# Designing a minibinder against a melon retrotransposon protein

The target is a retrotransposon protein from *Cucumis melo*, or possibly one domain of it.

Target sequence: MIAEWPARTLANDNHVRMEFFRILREMPELRSLDRALLQRHLLSHMDDLRGFVLMLEDEREGFCRVLLRDIMR

Starting binder: SEFLEKLKNLNVAGELKVIVIEDLEEVMQDPDIEDIKIVLSIYKELAKSFRKMKKKEGAPKKTIEKLDKLIEILDEALESL

Computed backbone of the complex, before any changes:
């Protein structure tokens, strides 16, 4: 599992990051501060970022709300 | 503001520049200067991480220099607040 990540992870990670940026900009409930905080956290936690990109659209608002609450603790 | 014009004139390709400009334009409408500082600080961190990644990828020297300039502009904006 871990050994397959280096080369494939770089290419796959860039795709995931591009989708992440697009998804955040399409979520009207997020302020610029919210997006910045989410980006700082999720871009350093790629497994969570992949989960976010893969989850259903209607699940993302709740996920962001919980994550932002936990970041601000 | 003056630093936003510097950012728009900086020839840095890719998603980071667009994201920084869009978020900064929005947050500058926010009356809370602390929110502005937080956003600037976060994008400075992201630009540094992006520079590190690009350097590991062997990106051209000009690409690294443009990221250095982006980081400098963000740092100057923070210092002005």
């Amino acid at each position: 599992m871990i050994a397959e990540w280096p080369a494939r992870t770089l290419a796959n990670d860039n795709h995931v990051r591009m989708e992440f940026f697009r998804i955040l900009r399409e979520m009207p409930e997020l302020r610029s501060l919210d997006r910045a905080l989410l980006q700082r956290h999720l871009l350093s936690h790629m497994d969570d970022l992949r989960g976010f990109v893969l989850m259903l659209e209607d699940e993302r608002e709740g996920f962001c709300r919980v994550l932002l609450r936990d970041i601000m603790r | 503001s003056e630093f936003l014009e510097k950012l728009k004139n900086l020839n840095v390709a890719g998603e980071l520049k667009v994201i920084v400009i869009e978020d900064l334009e929005e947050v500058m409408q926010d009356p809370d200067i602390e929110d502005i500082k937080i956003v600037l600080s976060i994008y400075k961190e992201l630009a540094k991480s992006f520079r590190k990644m690009k350097k590991k990828e062997g990106a051209p020297k000009k690409t690294i220099e443009k990221l250095d300039k982006l980081i400098e502009i963000l740092d100057e904006a923070l210092e002005s607040l």

All structures and changes in binding described here come from computation, not from measurement.

## The end of binder helix 3

Trial 1 swaps M to I at position 53 and K to S at position 56 of the binder, and the predicted effect is neutral. I53, like the methionine before it, only grazes the target's N14 and R17. S56 brushes target L10, whereas the lysine has no lasting contact. These positions seem too peripheral for the swaps to matter, and the starting design is kept.

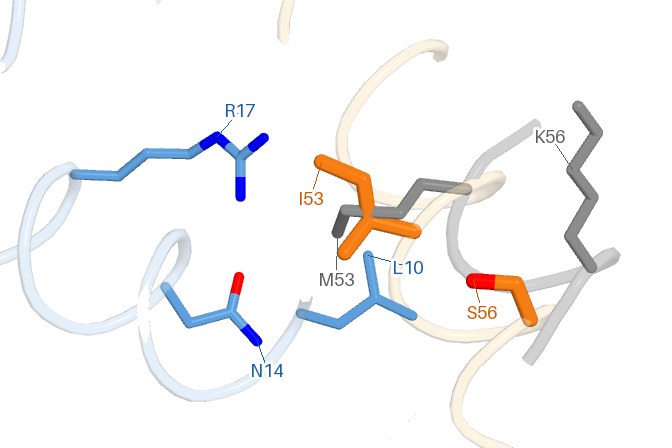
M to I at position 53 and K to S at position 56 near target L10, N14 and R17, with old side chains gray, new ones orange and target residues blue. These views use one predicted model apiece and draw its polar contacts as dashes; some don't hold up in repeat predictions, and the text doesn't count them.

## The binding faces of helices 2 and 3

In trial 2, I to L at position 19 and L to D at position 46 have a strongly negative predicted effect. In the starting design, binder I19 rests against target F21 and R25, and binder L46 against target Q39. The variant cannot be placed reliably, so its contacts are unknown. Burying a charged aspartate in place of leucine is a plausible cost.

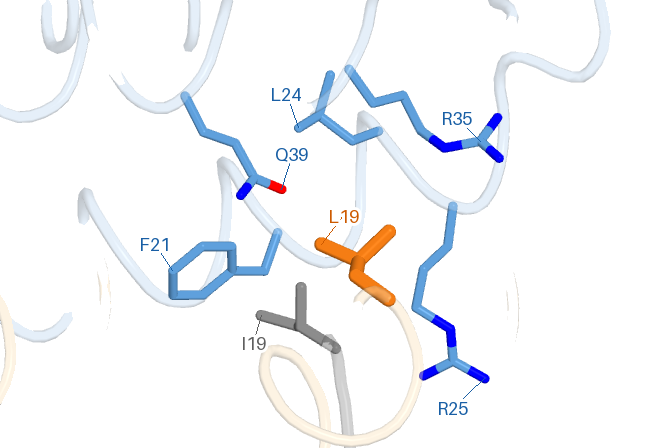
I to L at position 19, with target F21, R25 and Q39.

Trial 3 makes the swaps E to R at position 22 and L to V at position 46, with a negative predicted effect. Again, no dependable model of the complex emerges. The original E22 forms a salt bridge with target R25, which arginine might repel, and valine may be too short to replace L46 against target Q39.

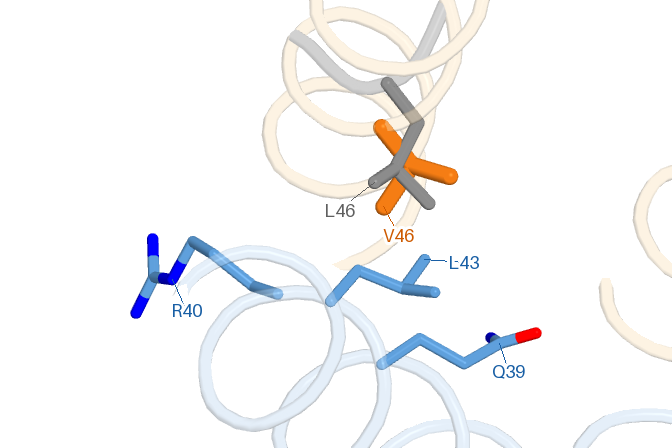
L to V at position 46, near target Q39, R40 and L43.

For trial 4, E to W at position 15 and D to N at position 23, the predicted effect is positive. Binder E15 lies against target M18, while W15 reaches both M18 and F21, nonpolar partners that should suit its broad ring. N23 gives up the aspartate's salt bridge to target R35 and backbone hydrogen bond to target S32, keeping only light contacts. Tryptophan looks the likelier source of the gain, though neither swap is tested alone. Both are carried forward.

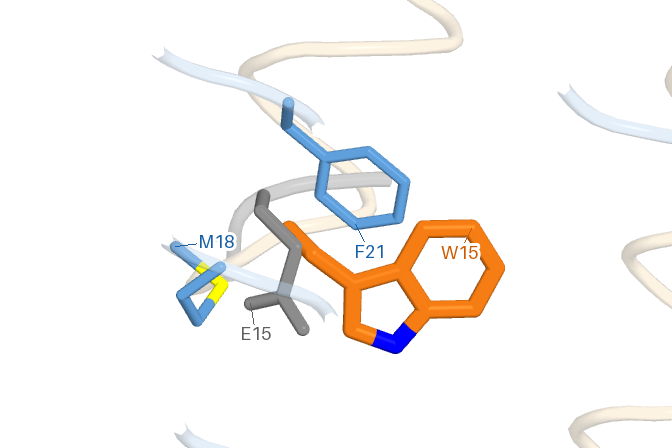
E to W at position 15, beside target M18 and F21.

Trial 5 adds I to L at position 19 and F to E at position 50, and the predicted effect is strongly positive. In the best design so far, I19 contacts target F21, whereas L19 spans target F21 and Q39. Leucine branches farther from the backbone, which may fit this space better, although binder Y43 loses its hydrogen bond to Q39. Position 50 has no lasting target contact before or after, but an indirect contribution remains possible.

This variant becomes the best design so far. The same leucine appears in trial 2, which suggests that the loss there comes from the aspartate at position 46 or from the different surrounding sequence.

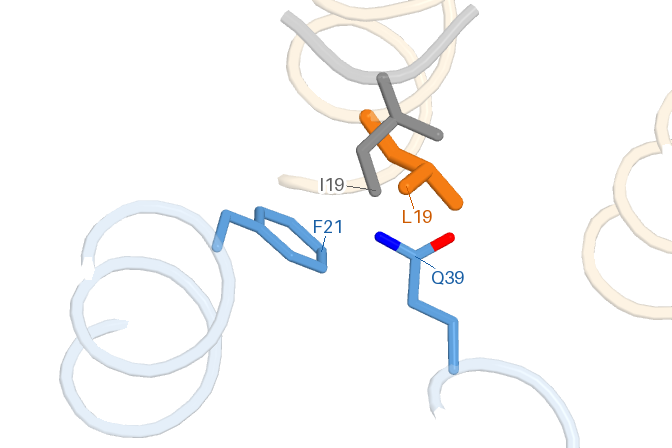
I to L at position 19, with target F21 and Q39.

## Beside target F21 and Q39

Trial 6 tries L to A at position 19 with L to Y at position 67, giving a large negative predicted effect. A19 still touches target F21 but no longer reaches Q39, as might be expected of a lone methyl group. Position 67, in binder helix 4, makes no persistent target contact with either side chain.

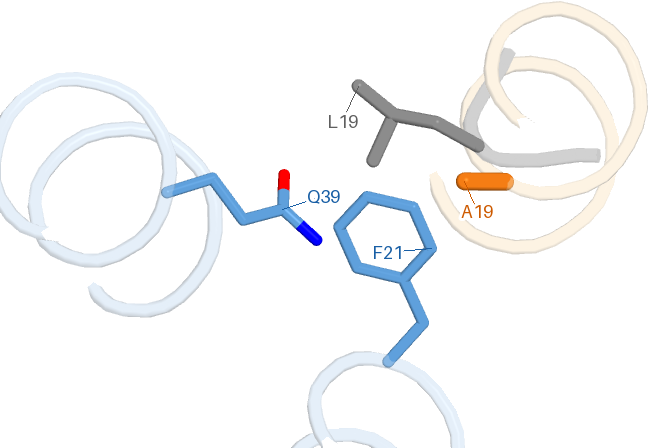
L to A at position 19, near target F21 and Q39.

When trial 7 pairs L to A at position 19 with K to E at position 61, the predicted effect is again strongly negative. The contact with target Q39 disappears, and position 61 engages the target in neither form. Binder D30 and D35 gain salt bridges to target R31, but these do not rescue the design.

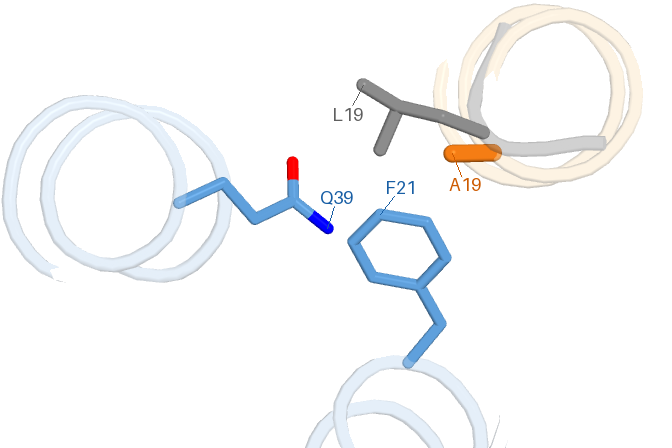
L to A at position 19, with target F21 and Q39.

Trial 8 combines L to A at position 19 with V to I at position 27, and its predicted effect is also strongly negative. I27 settles against target S32, which valine only skims, but A19 again misses target Q39. Three losses with different partner swaps point to the shortened side chain at position 19 as the likely cause. L19 stays.

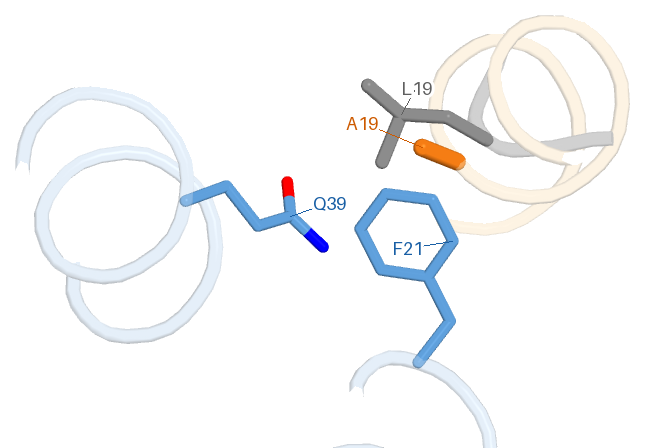
L to A at position 19, beside target F21 and Q39.

## Along the target helix from L33 to L43

In trial 9, V to Y at position 39 and L to Y at position 46 produce a large negative predicted effect. Binder V39 normally nestles against target L33 and A36, and binder L46 against target L43. The variant has no trustworthy bound model, so crowding by the two rings is only a possible explanation.

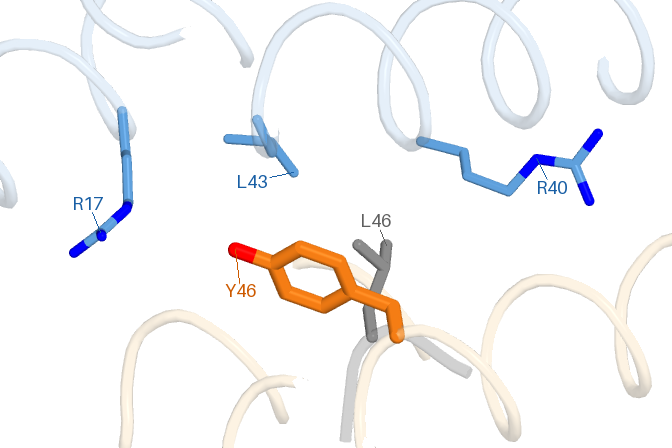
L to Y at position 46, near target R17, R40 and L43.

Trial 10 swaps L to F at position 19 and D to E at position 35. The predicted effect is strongly negative. Binder E35 preserves the contact with target L33 and adds a salt bridge to target R31, while F19 keeps target F21 but loses Q39. Taken with the alanine variants, this suggests that position 19 depends on shape more than on bulk.

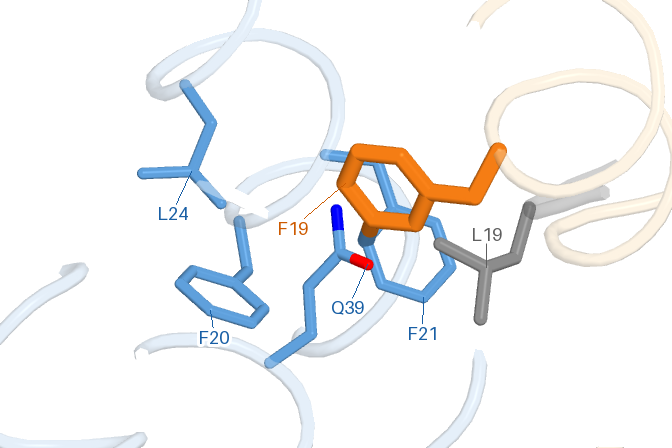
L to F at position 19, among target F20, F21, L24 and Q39.

## Around target M18 and F21

Trial 11 introduces W to E at position 15 and I to R at position 38, with a strongly negative predicted effect. In the best design so far, W15 lies against target R17, M18, F21 and L43. Glutamate forms a salt bridge with R17 but loses L43. Binder R38 still contacts target L33, though it brings a charge to a nonpolar partner, so either swap could be costly.

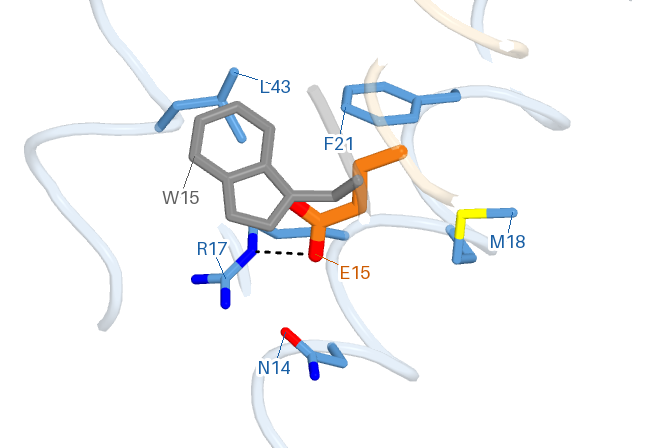
W to E at position 15, with target R17, M18, F21 and L43.

With W to E at position 15 and I to L at position 64, trial 12 also has a large negative predicted effect. E15 retains target M18 and F21 and pairs with target R25, but loses R17 and L43. Position 64 has no stable target contact either way. A salt bridge appears to be a poor substitute for the ring's broad surface.

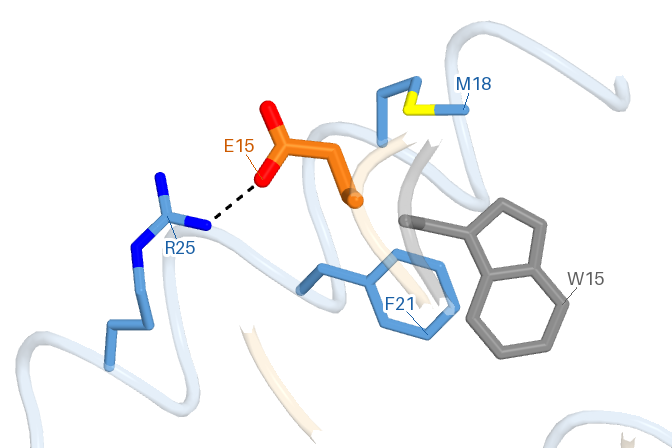
W to E at position 15 near target M18, F21 and R25, with the old binder overlaid on the new pose.

Trial 13 joins W to E at position 15 with L to Y at position 67, and the predicted effect is strongly negative. Of the tryptophan's target partners, E15 keeps only M18 and F21, and binder V18 also slips off target M18. Since position 67 again makes no lasting contact, lost packing around position 15 is the simplest reading.

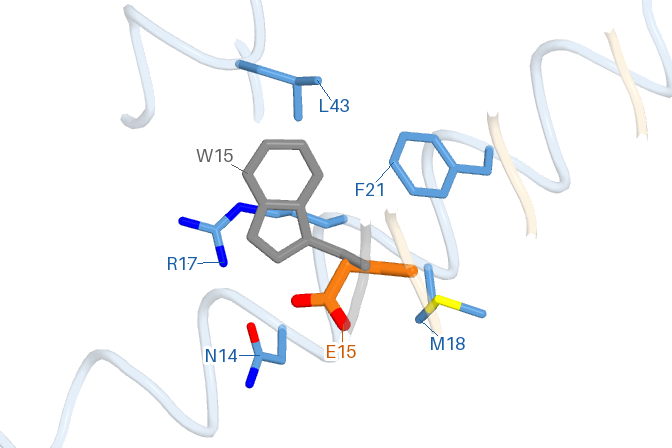
W to E at position 15, among target N14, R17, M18, F21 and L43.

## Across the two-helix face

In trial 14, E to W at position 26 and I to W at position 42 have a large negative predicted effect. W26 trades salt bridges with target R25 and R35 for contact with target P28. W42 keeps target A36 and R40 but exchanges L37 for Q39, while binder E45 loses its salt bridge to R40. The added bulk may disturb both charge pairing and helix packing.

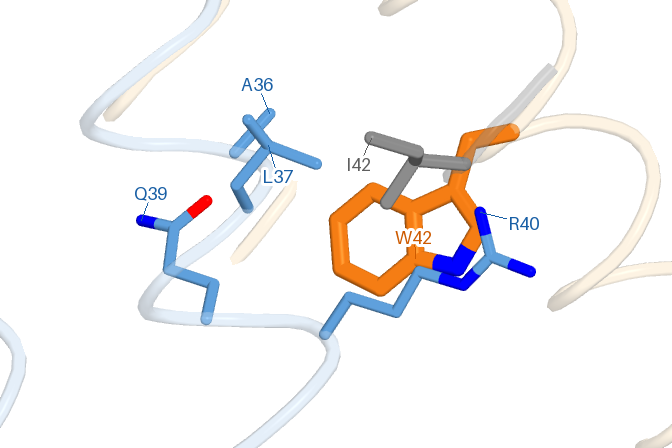
I to W at position 42, with target A36, L37, Q39 and R40.

Trial 15 tests V to F at position 39 and L to W at position 46, for a strongly negative predicted effect. The complex is too uncertain to show what replaces the original contacts with target L33, A36 and L43. As in trial 9, aromatic rings may be too large at one or both positions.

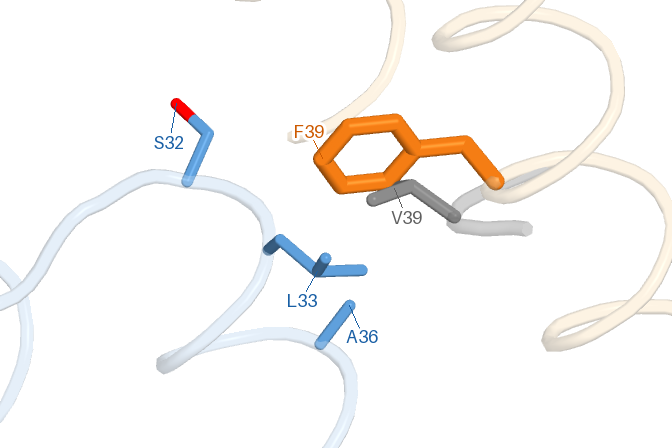
V to F at position 39, near target S32, L33 and A36.

For trial 16, W to E at position 15 and V to I at position 27, the predicted effect is large and negative. The binder shifts on the target: position 15 loses target R17 and L43, and binder L19 loses target Q39. Closer contact between I27 and target S32 does not compensate. Every return to glutamate fares badly, which supports a central role for W15.

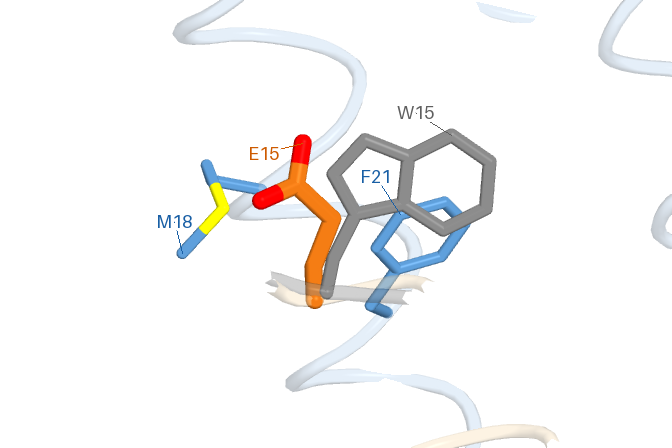
W to E at position 15 beside target M18 and F21, with the old binder overlaid on the new pose.

## The whole interface

The best design overall comes from trial 5 and is predicted to bind far better than the start. It carries E to W at position 15, I to L at position 19, D to N at position 23 and F to E at position 50.

Final binder: SEFLEKLKNLNVAGWLKVLVIENLEEVMQDPDIEDIKIVLSIYKELAKSERKMKKKEGAPKKTIEKLDKLIEILDEALESL

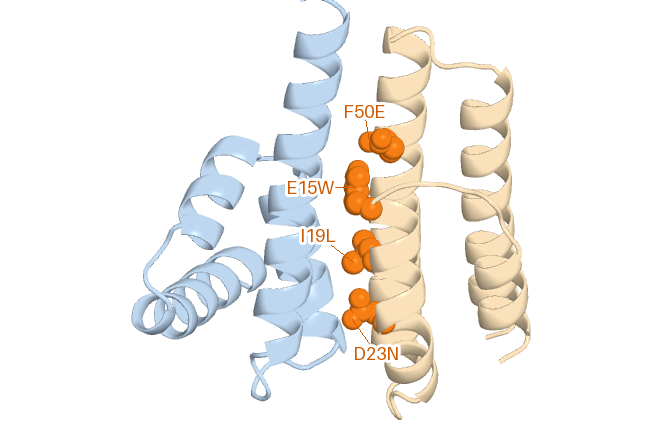
The final complex, with the target pale blue, the binder pale orange and side chains that differ from the start as orange spheres.

The predictions favor a nonpolar anchor on binder helix 2: a broad aromatic W15 against target R17, M18, F21 and L43, supported by V18 against M18 and a medium-sized L19 reaching F21 and Q39. On helix 3, they favor keeping aliphatic I38, V39, I42 and L46 along target L33, A36, L37 and L43. Polar side chains complete the modelled interface, with binder N23 and E26 engaging target R25 and R35, and binder E45 pairing with target R40.

The predictions disfavor glutamate at position 15 and alanine or phenylalanine at 19. They also disfavor paired aromatic swaps at 39 and 46 or at 26 and 42, and every tested design that replaces L46, although paired swaps leave individual blame uncertain. Extra salt bridges do not make up for lost packing around target F21 in these models.